The target is the Transposase IS200-like domain-containing protein: MKLDSNNHSVFLLYYHLVLVVKYRRNVFDDDMSDYAKDMFIRLSENYNITLVEWNHDVDHVHILFKAHPNTEMTKFINAYKSASSRLIKRDFPQVKKKLWKEMFWSRSFCLLTTGGSPIDVVKKYVENQGEK

The starting binder is a nanobody, numbered sequentially along its chain: QVQLQESGGGLVQPGGSLRLSCAASGFIIKFRSMSWVRQAPGEGREWVSSIFPGEGETYYADSVKGRFTIARDNVKNTLYLLMDSLKSDDTAVYYCAKNGFSLRDVSTFDYWGQGTQVTVSS

Predicted structure:
């Protein structure tokens, strides 16, 4: 976690974002993951966000990016979830059969900053998203 | 086994036009961000243009904006660069590439073609 230094310095921090498909439905392949990644890159142009790493499993994506800590992170993440959900369903329409009520992303997300041991937190978050 | 194969380069007079093609196999370009990159003799690689999947947003380096057009044909799985109003400074080897983690940082790009030579001279 970064201390707020509003008027004296500006820092870029690494952020670890996990997005999970609603009820952990198994939807991702490499094509869909790359499509989702490219949507992230495109939207990042408007927020001074730099993608560092993108990994997927069948039911979630694991994203490392750099950004200014004053970036409106929730606004960015929600805009991304909205746009990617719409475009994935349009261009991979077969995914709708795997989704609960055609909802792509879980409502929540896991966002962590550098300075911790995030892997255990992320593993627990993902495991809990599969509970009914 | 991703493969990118450029074609359509050649010798052209200043003010002329060319269309470059890049045939892709091993992946579907409709679902990927794709770029053109060029390398003039003795220079580093210079990003030229990118096209994104989805709504097909396009981006251009300032040096080519208004003169070059990136496009794709999803049926033929082929990327194009339409070059108009060519100048001697456009002389380079032109590469087709699949983007990685960045719009324009070519060091992050995943796959590259062999390149096609464009020479603009009187």
């Amino acid at each position: 976690m970064k201390l707020d230094s509003n008027n004296h310095s500006v820092f870029l921090l690494y952020y670890h974002l996990v997005l999970v498909v609603k009820y952990r439905r198994n939807v991702f392949d490499d094509d869909m993951s790359d499509y989702a990644k490219d949507m992230f890159i495109r939207l990042s142009e408007n927020y001074n966000i730099t993608l560092v790493e993108w990994n997927h499993d069948v039911d979630h994506v694991h994203i490392l990016f750099k950004a200014h800590p004053n970036t409106e992170m929730t606004k960015f993440i929600n805009a991304y979830k909205s746009a990617s959900s719409r475009l994935i369903k349009r261009d991979f329409p077969q995914v709708k059969k795997k989704l609960w009520k055609e909802m792509f992303w879980s409502r929540s997300f896991c966002l962590l900053t550098t300075g911790g041991s995030p892997i255990d937190v992320v593993k627990k978050y993902v495991e809990n998203q599969g509970e009914k | 086994q991703v493969q990118l194969q450029e074609s359509g380069g050649g010798l052209v007079q200043p003010g002329g036009s060319l269309r470059l093609s890049c045939a892709a196999s091993g992946f579907i370009i409709k679902f990927r961000s794709m770029s053109w990159v060029r390398q003039a003799p003795g220079e580093g690689r210079e990003w030229v243009s990118s096209i994104f999947p989805g709504e097909g947003e396009t981006y251009y380096a300032d040096s080519v904006k208004g003169r070059f057009t990136i496009a794709r044909d999803n049926v033929k799985n082929t990327l194009y660069l339409l070059m108009d109003s060519l100048k001697s400074d456009d002389t380079a080897v032109y590469y087709c590439a699949k983007n990685g983690f960045s719009l324009r940082d070519v060091s992050t790009f995943d796959y590259w073609g062999q390149g096609t030579q464009v020479t603009v001279s009187s």

All structures here are predicted, and every binding outcome is computed from them rather than measured.

## Design 1

With p.Gly54Ala + p.Gly100Lys, predicted affinity is lower than for the starting nanobody, which remains the incumbent. In CDR2, Ala54 trades a backbone hydrogen bond to target Arg90 for packing against target Tyr35. In CDR3, Lys100 keeps the backbone hydrogen bond to target Lys37 but may bring like charges too close. Elsewhere, the losses include binder Glu55's salt bridge to target Arg86.

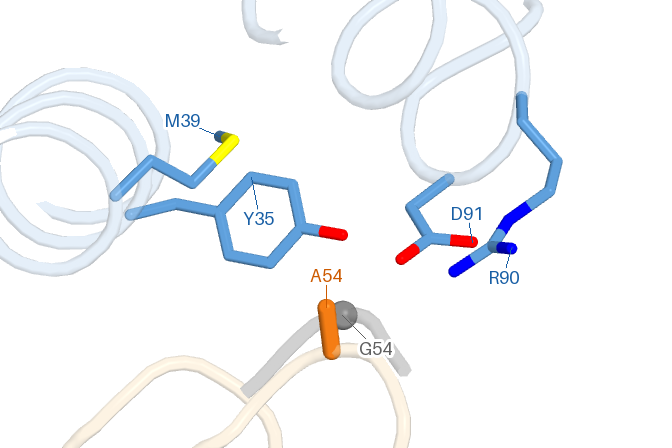
The p.Gly54Ala site (old side chain gray, new orange), with target Tyr35, Met39, Arg90 and Asp91 in blue. Dashes in these pictures mark polar contacts in a single prediction; the description keeps to bonds found in a majority of the models.

## Design 2

The pair p.Arg32Ser + p.Arg104Leu is predicted to bind far more weakly. In the incumbent, Arg32 of CDR1 forms salt bridges with target Asp31 and Asp34, and Arg104 of CDR3 with target Glu45. No reliable binding pose emerges, plausibly because neutral side chains cannot complement these acidic helix residues.

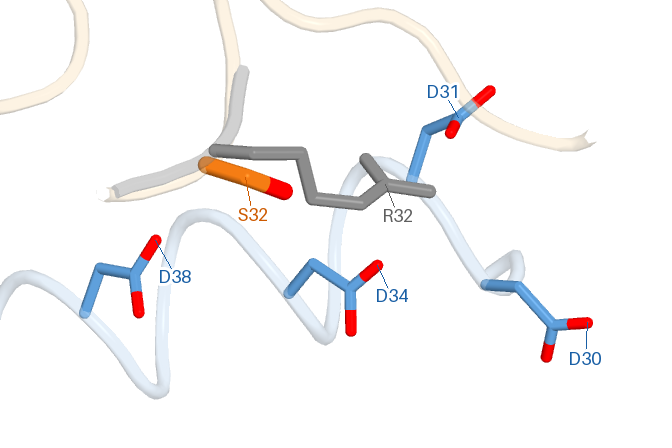
The p.Arg32Ser site, with target Asp30, Asp31, Asp34 and Asp38.

## Design 3

Predicted affinity falls steeply with p.Phe31Gln + p.Arg32Pro. The incumbent's Phe31 rests against target Asp31, Tyr35 and Phe92. Glutamine gives up that aromatic surface, while proline removes the neighbouring positive charge and constrains the CDR1 backbone. Either could matter, but the new complex is too uncertain to interpret.

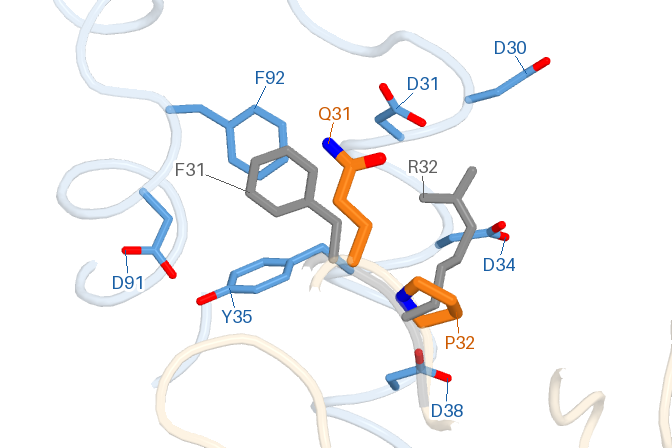
The p.Phe31Gln + p.Arg32Pro variant laid onto the incumbent's pose, near target Asp31, Asp34, Tyr35 and Phe92.

## Design 4

Under p.Phe52Val + p.Gly54Arg, the modelled interaction gets much weaker. Phe52 of CDR2 lies against target Asp38, Ile41 and Arg42, a span that valine is probably too small to cover. Arg54 also puts a positive charge where glycine bonds to target Arg90. Without a dependable pose, both explanations remain inferences.

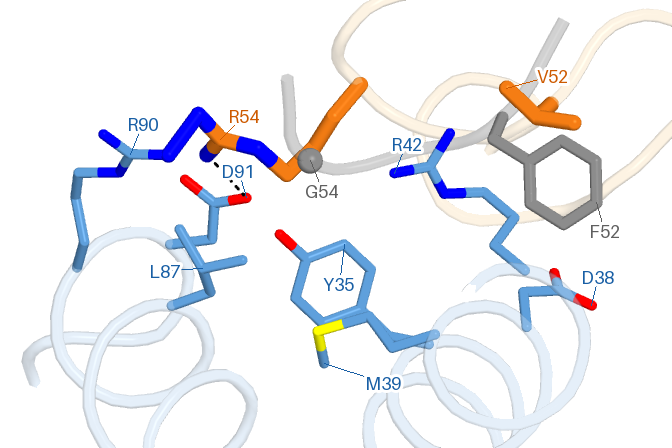
The p.Phe52Val + p.Gly54Arg sites, with target Tyr35, Asp38, Arg42 and Arg90.

## Design 5

The pair p.Gly54Ala + p.Glu55Asp is predicted to bind far more tightly. Alanine again exchanges the backbone bond to target Arg90 for contact with target Tyr35, whose ring suits a methyl group. The shorter acid at binder position 55 pairs with target Arg90 instead of Arg86. Binder Arg32 gains a hydrogen bond to the backbone of target Asp30, although binder Ser33 and Phe52 lose some packing.

Since Ala54 also appears in design 1, it evidently does not guarantee a gain. Both replacements are carried forward in the new incumbent.

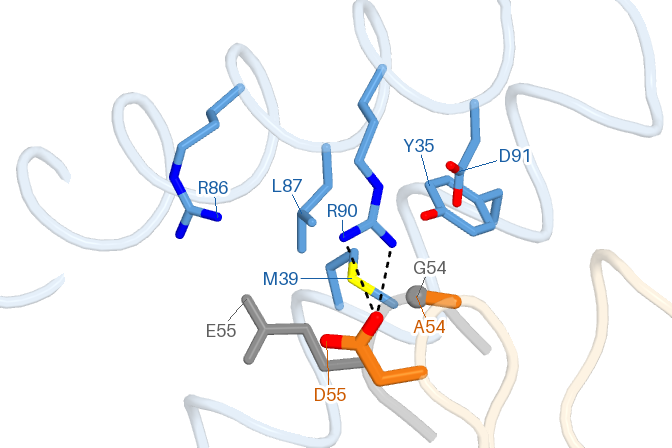
The p.Gly54Ala + p.Glu55Asp sites, with target Tyr35, Arg86, Leu87 and Arg90.

## Design 6

Combining p.Phe52Ala + p.Gly100Ser is predicted to be severely damaging. Alanine removes the ring that meets target Arg42, and serine may restrict the CDR3 backbone where it bonds to target Lys37. The binder cannot be placed with confidence, so its new contacts are unknown.

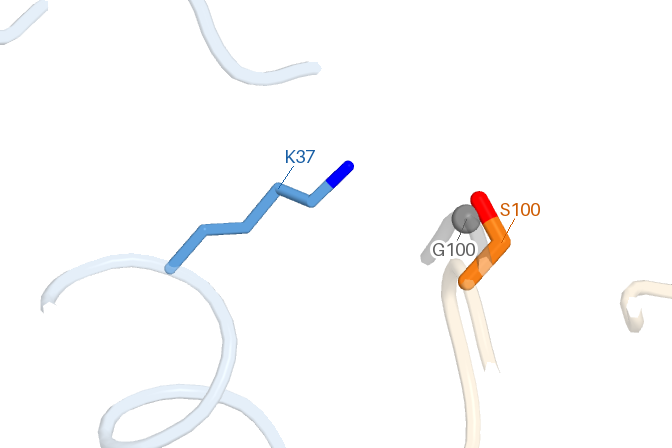
The p.Gly100Ser site, with target Lys37.

## Design 7

For p.Glu57Gln + p.Ser102Pro, predicted affinity is much lower. Glu57 of CDR2 forms a salt bridge with target Arg42, which a neutral amide cannot reproduce. Binder Ser102 only grazes target Ile41, but proline could reshape CDR3. The resulting pose is unreliable, and the two effects cannot be separated.

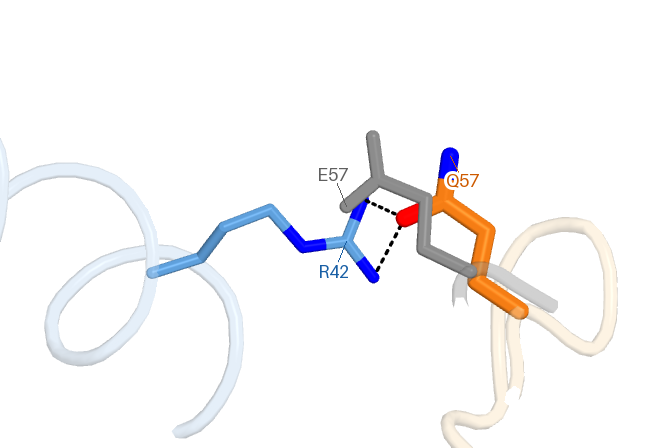
The p.Glu57Gln site, with target Arg42.

## Design 8

The replacements p.Gly100Gln + p.Arg104Ile make the modelled interaction far weaker. Isoleucine cannot keep arginine's salt bridge to target Glu45, and glutamine adds bulk where the binder backbone approaches target Lys37. As in design 2, no convincing pose forms, which suggests a role for binder Arg104 without isolating it.

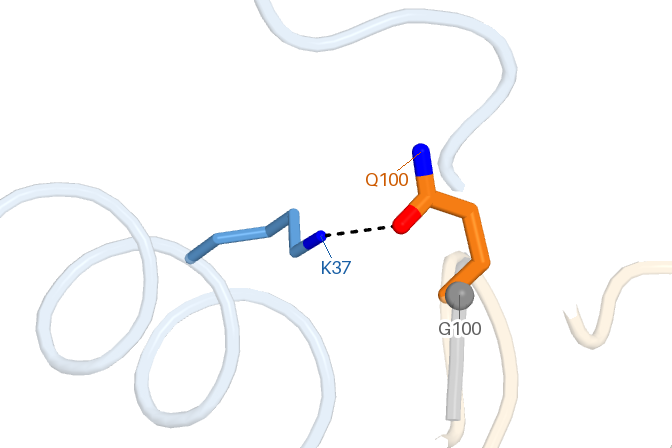
The p.Gly100Gln site, with target Lys37.

## Design 9

With p.Arg32Tyr + p.Phe101Val, predicted affinity falls sharply. Tyrosine lacks the charge that pairs binder Arg32 with target Asp31 and Asp34. In CDR3, valine shrinks a side chain that reaches target Lys37 and the strand residues Leu51, Val52 and Glu53. The binding geometry becomes uncertain, as with each earlier loss of Arg32.

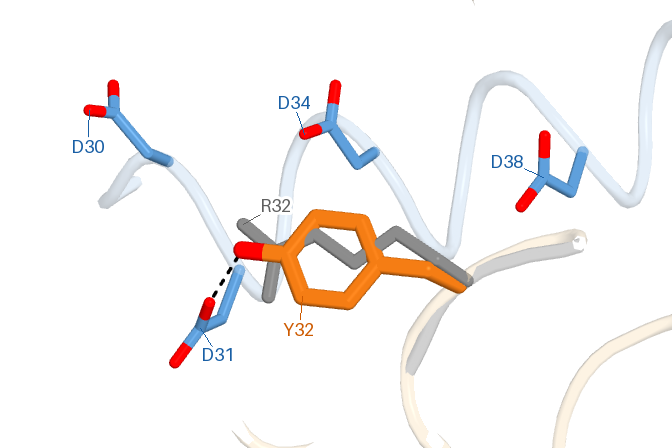
The p.Arg32Tyr site, with target Asp30, Asp31, Asp34 and Asp38.

## Design 10

A binder carrying p.Gly100Asp + p.Phe101Leu is predicted to bind much more weakly. Its Asp100 keeps the backbone bond to target Lys37 and adds a salt bridge there. Its Leu101 still touches target Leu51 and Val52 but no longer Lys37 or Glu53, and binder Arg32 loses its bond to target Asp30. An added charge pair thus need not improve the whole interface.

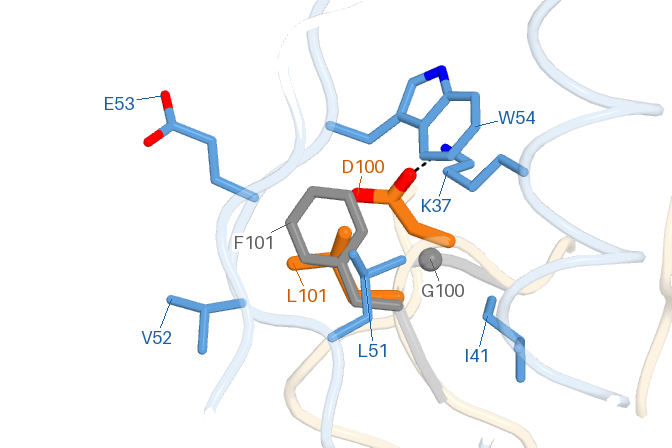
The p.Gly100Asp + p.Phe101Leu sites, with target Lys37, Leu51, Val52 and Glu53.

## Design 11

Together, p.Phe31Leu + p.Asp55Glu are predicted to be strongly damaging. Binder Leu31 keeps contact with target Tyr35 but exchanges target Asp31 and Phe92 for Asp91, while binder Glu55 retains the salt bridge to target Arg90. Despite some new packing elsewhere, binder Ala54 leaves target Tyr35, binder Arg32 releases target Asp30, and binder Asp110 nears the like-charged target Asp34. These conservative replacements appear to disturb the surrounding fit.

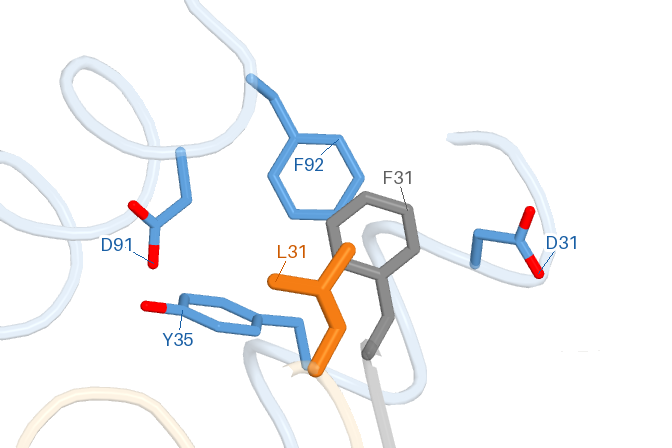
The p.Phe31Leu site, with target Asp31, Tyr35, Asp91 and Phe92.

## Design 12

With p.Ser33Gly + p.Phe101Thr, predicted affinity rises. Gly33 of CDR1 gives up serine's side-chain hydrogen bond to target Asp38 but keeps the backbone one. Binder Thr101 retains only the packing against target Leu51 and Val52. Meanwhile, binder Phe31 gains a backbone-to-backbone hydrogen bond with target Tyr35, and binder Phe52 regains target Asp38 and Ile41.

Smaller side chains may let the loops settle closer, though neither replacement can be credited alone. This design becomes the incumbent.

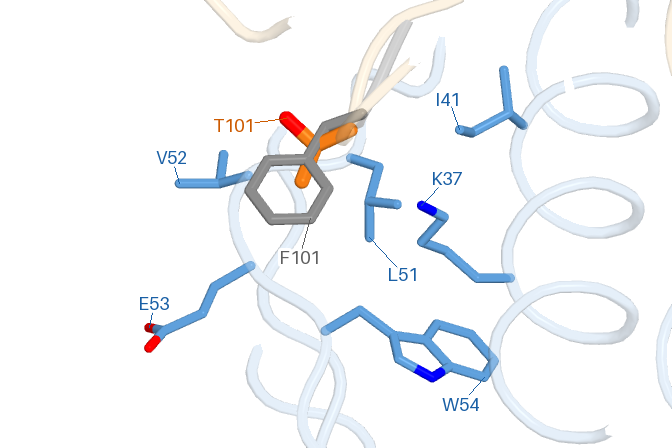
The p.Phe101Thr site, with target Lys37, Leu51, Val52 and Glu53.

## Design 13

After p.Phe52Met + p.Ser102Phe, the modelled interaction gets far weaker. Flexible methionine replaces the flat ring lying across target Asp38, Ile41 and Arg42, while a large ring replaces the serine that skims target Ile41. Poorer packing or crowding could be responsible, but there is no trustworthy pose to distinguish them.

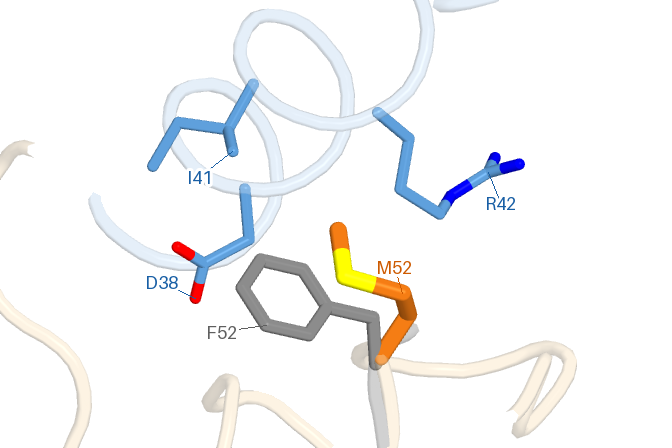
The p.Phe52Met site laid onto the incumbent's pose, with target Asp38, Ile41 and Arg42.

## Design 14

For p.Phe52Ala + p.Thr101Leu, predicted affinity is far lower. Binder Ala52 touches target Arg42 but cannot reach Asp38 or Ile41, whereas binder Leu101 keeps threonine's strand contacts. Gains elsewhere, including a salt bridge from binder Asp110 to target Lys37, do not compensate. The missing ring is a plausible cause, although leucine may contribute.

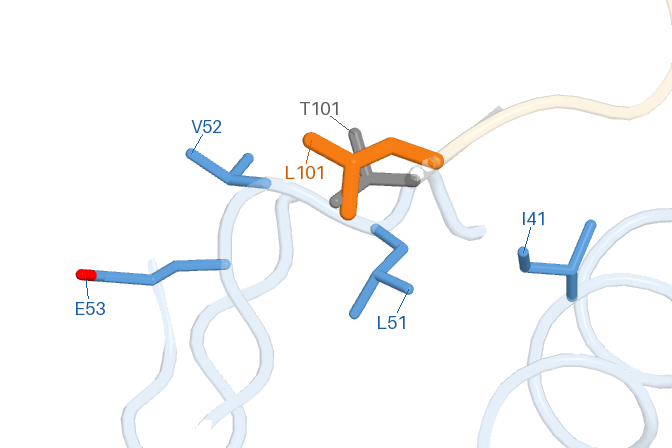
The p.Thr101Leu site, with target Ile41, Leu51, Val52 and Glu53.

## Design 15

The pair p.Phe31Leu + p.Phe52Asn is predicted to bind much more weakly. It removes both the ring beside target Tyr35 and Phe92 and the ring across target Asp38, Ile41 and Arg42. Small, polar asparagine seems a poor substitute for a broad packing surface, and the binder finds no well-defined placement.

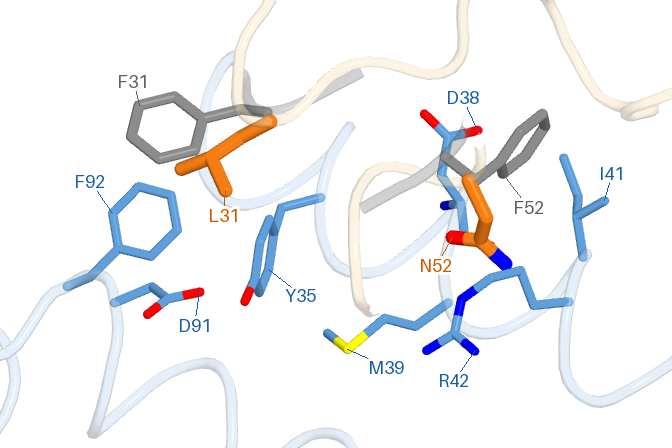
The p.Phe31Leu + p.Phe52Asn variant laid onto the incumbent's pose, near target Tyr35, Ile41, Arg42 and Phe92.

## Design 16

Introducing p.Gly33Asp + p.Phe52Ile is predicted to be highly damaging. In the incumbent, both positions meet target Asp38. Aspartate would be expected to repel that acid, and branched isoleucine may fit the helix less well than a flat ring. The pose is too doubtful to confirm either idea.

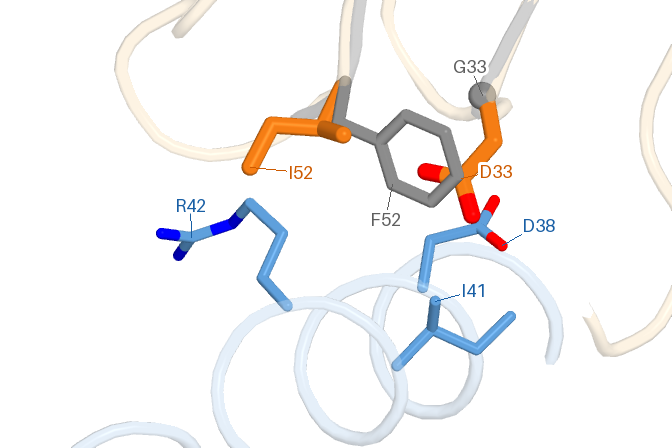
The p.Gly33Asp + p.Phe52Ile variant laid onto the incumbent's pose, near target Asp38, Ile41 and Arg42.

## What the predictions favor

Design 12 is the best overall. It carries p.Ser33Gly + p.Gly54Ala + p.Glu55Asp + p.Phe101Thr, and its predicted affinity is far higher than the starting nanobody's.

Its sequence is: QVQLQESGGGLVQPGGSLRLSCAASGFIIKFRGMSWVRQAPGEGREWVSSIFPADGETYYADSVKGRFTIARDNVKNTLYLLMDSLKSDDTAVYYCAKNGTSLRDVSTFDYWGQGTQVTVSS

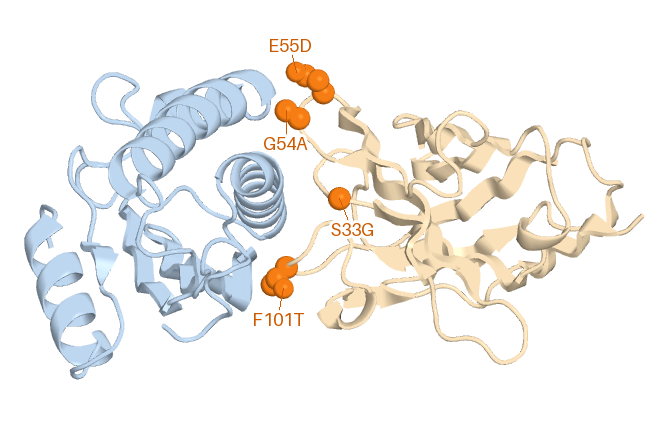
The whole final complex, with the target pale blue, the binder pale orange and side chains that differ from the start as orange spheres.

The predictions favor a binder that lays aromatic rings on the target's helical face: Phe31 beside target Tyr35 and the loop residue Phe92, and Phe52 across target Asp38, Ile41 and Arg42. Complementary charges surround them. Binder Arg32, Lys98 and Arg104 meet the target acids Asp31, Asp34 and Glu45, while binder Asp55 and Glu57 meet target Arg90 and Arg42.

Small residues are favored at the other close contacts: glycine at binder positions 33 and 100 for backbone hydrogen bonds, Ala54 against target Tyr35 and Leu87, and Thr101 against the target strand. The predictions disfavor designs that replace either ring, neutralize binder Arg32, Glu57 or Arg104, or enlarge binder Gly100. Because every replacement is tested with a partner, these preferences are firmer for the combinations than for any single residue.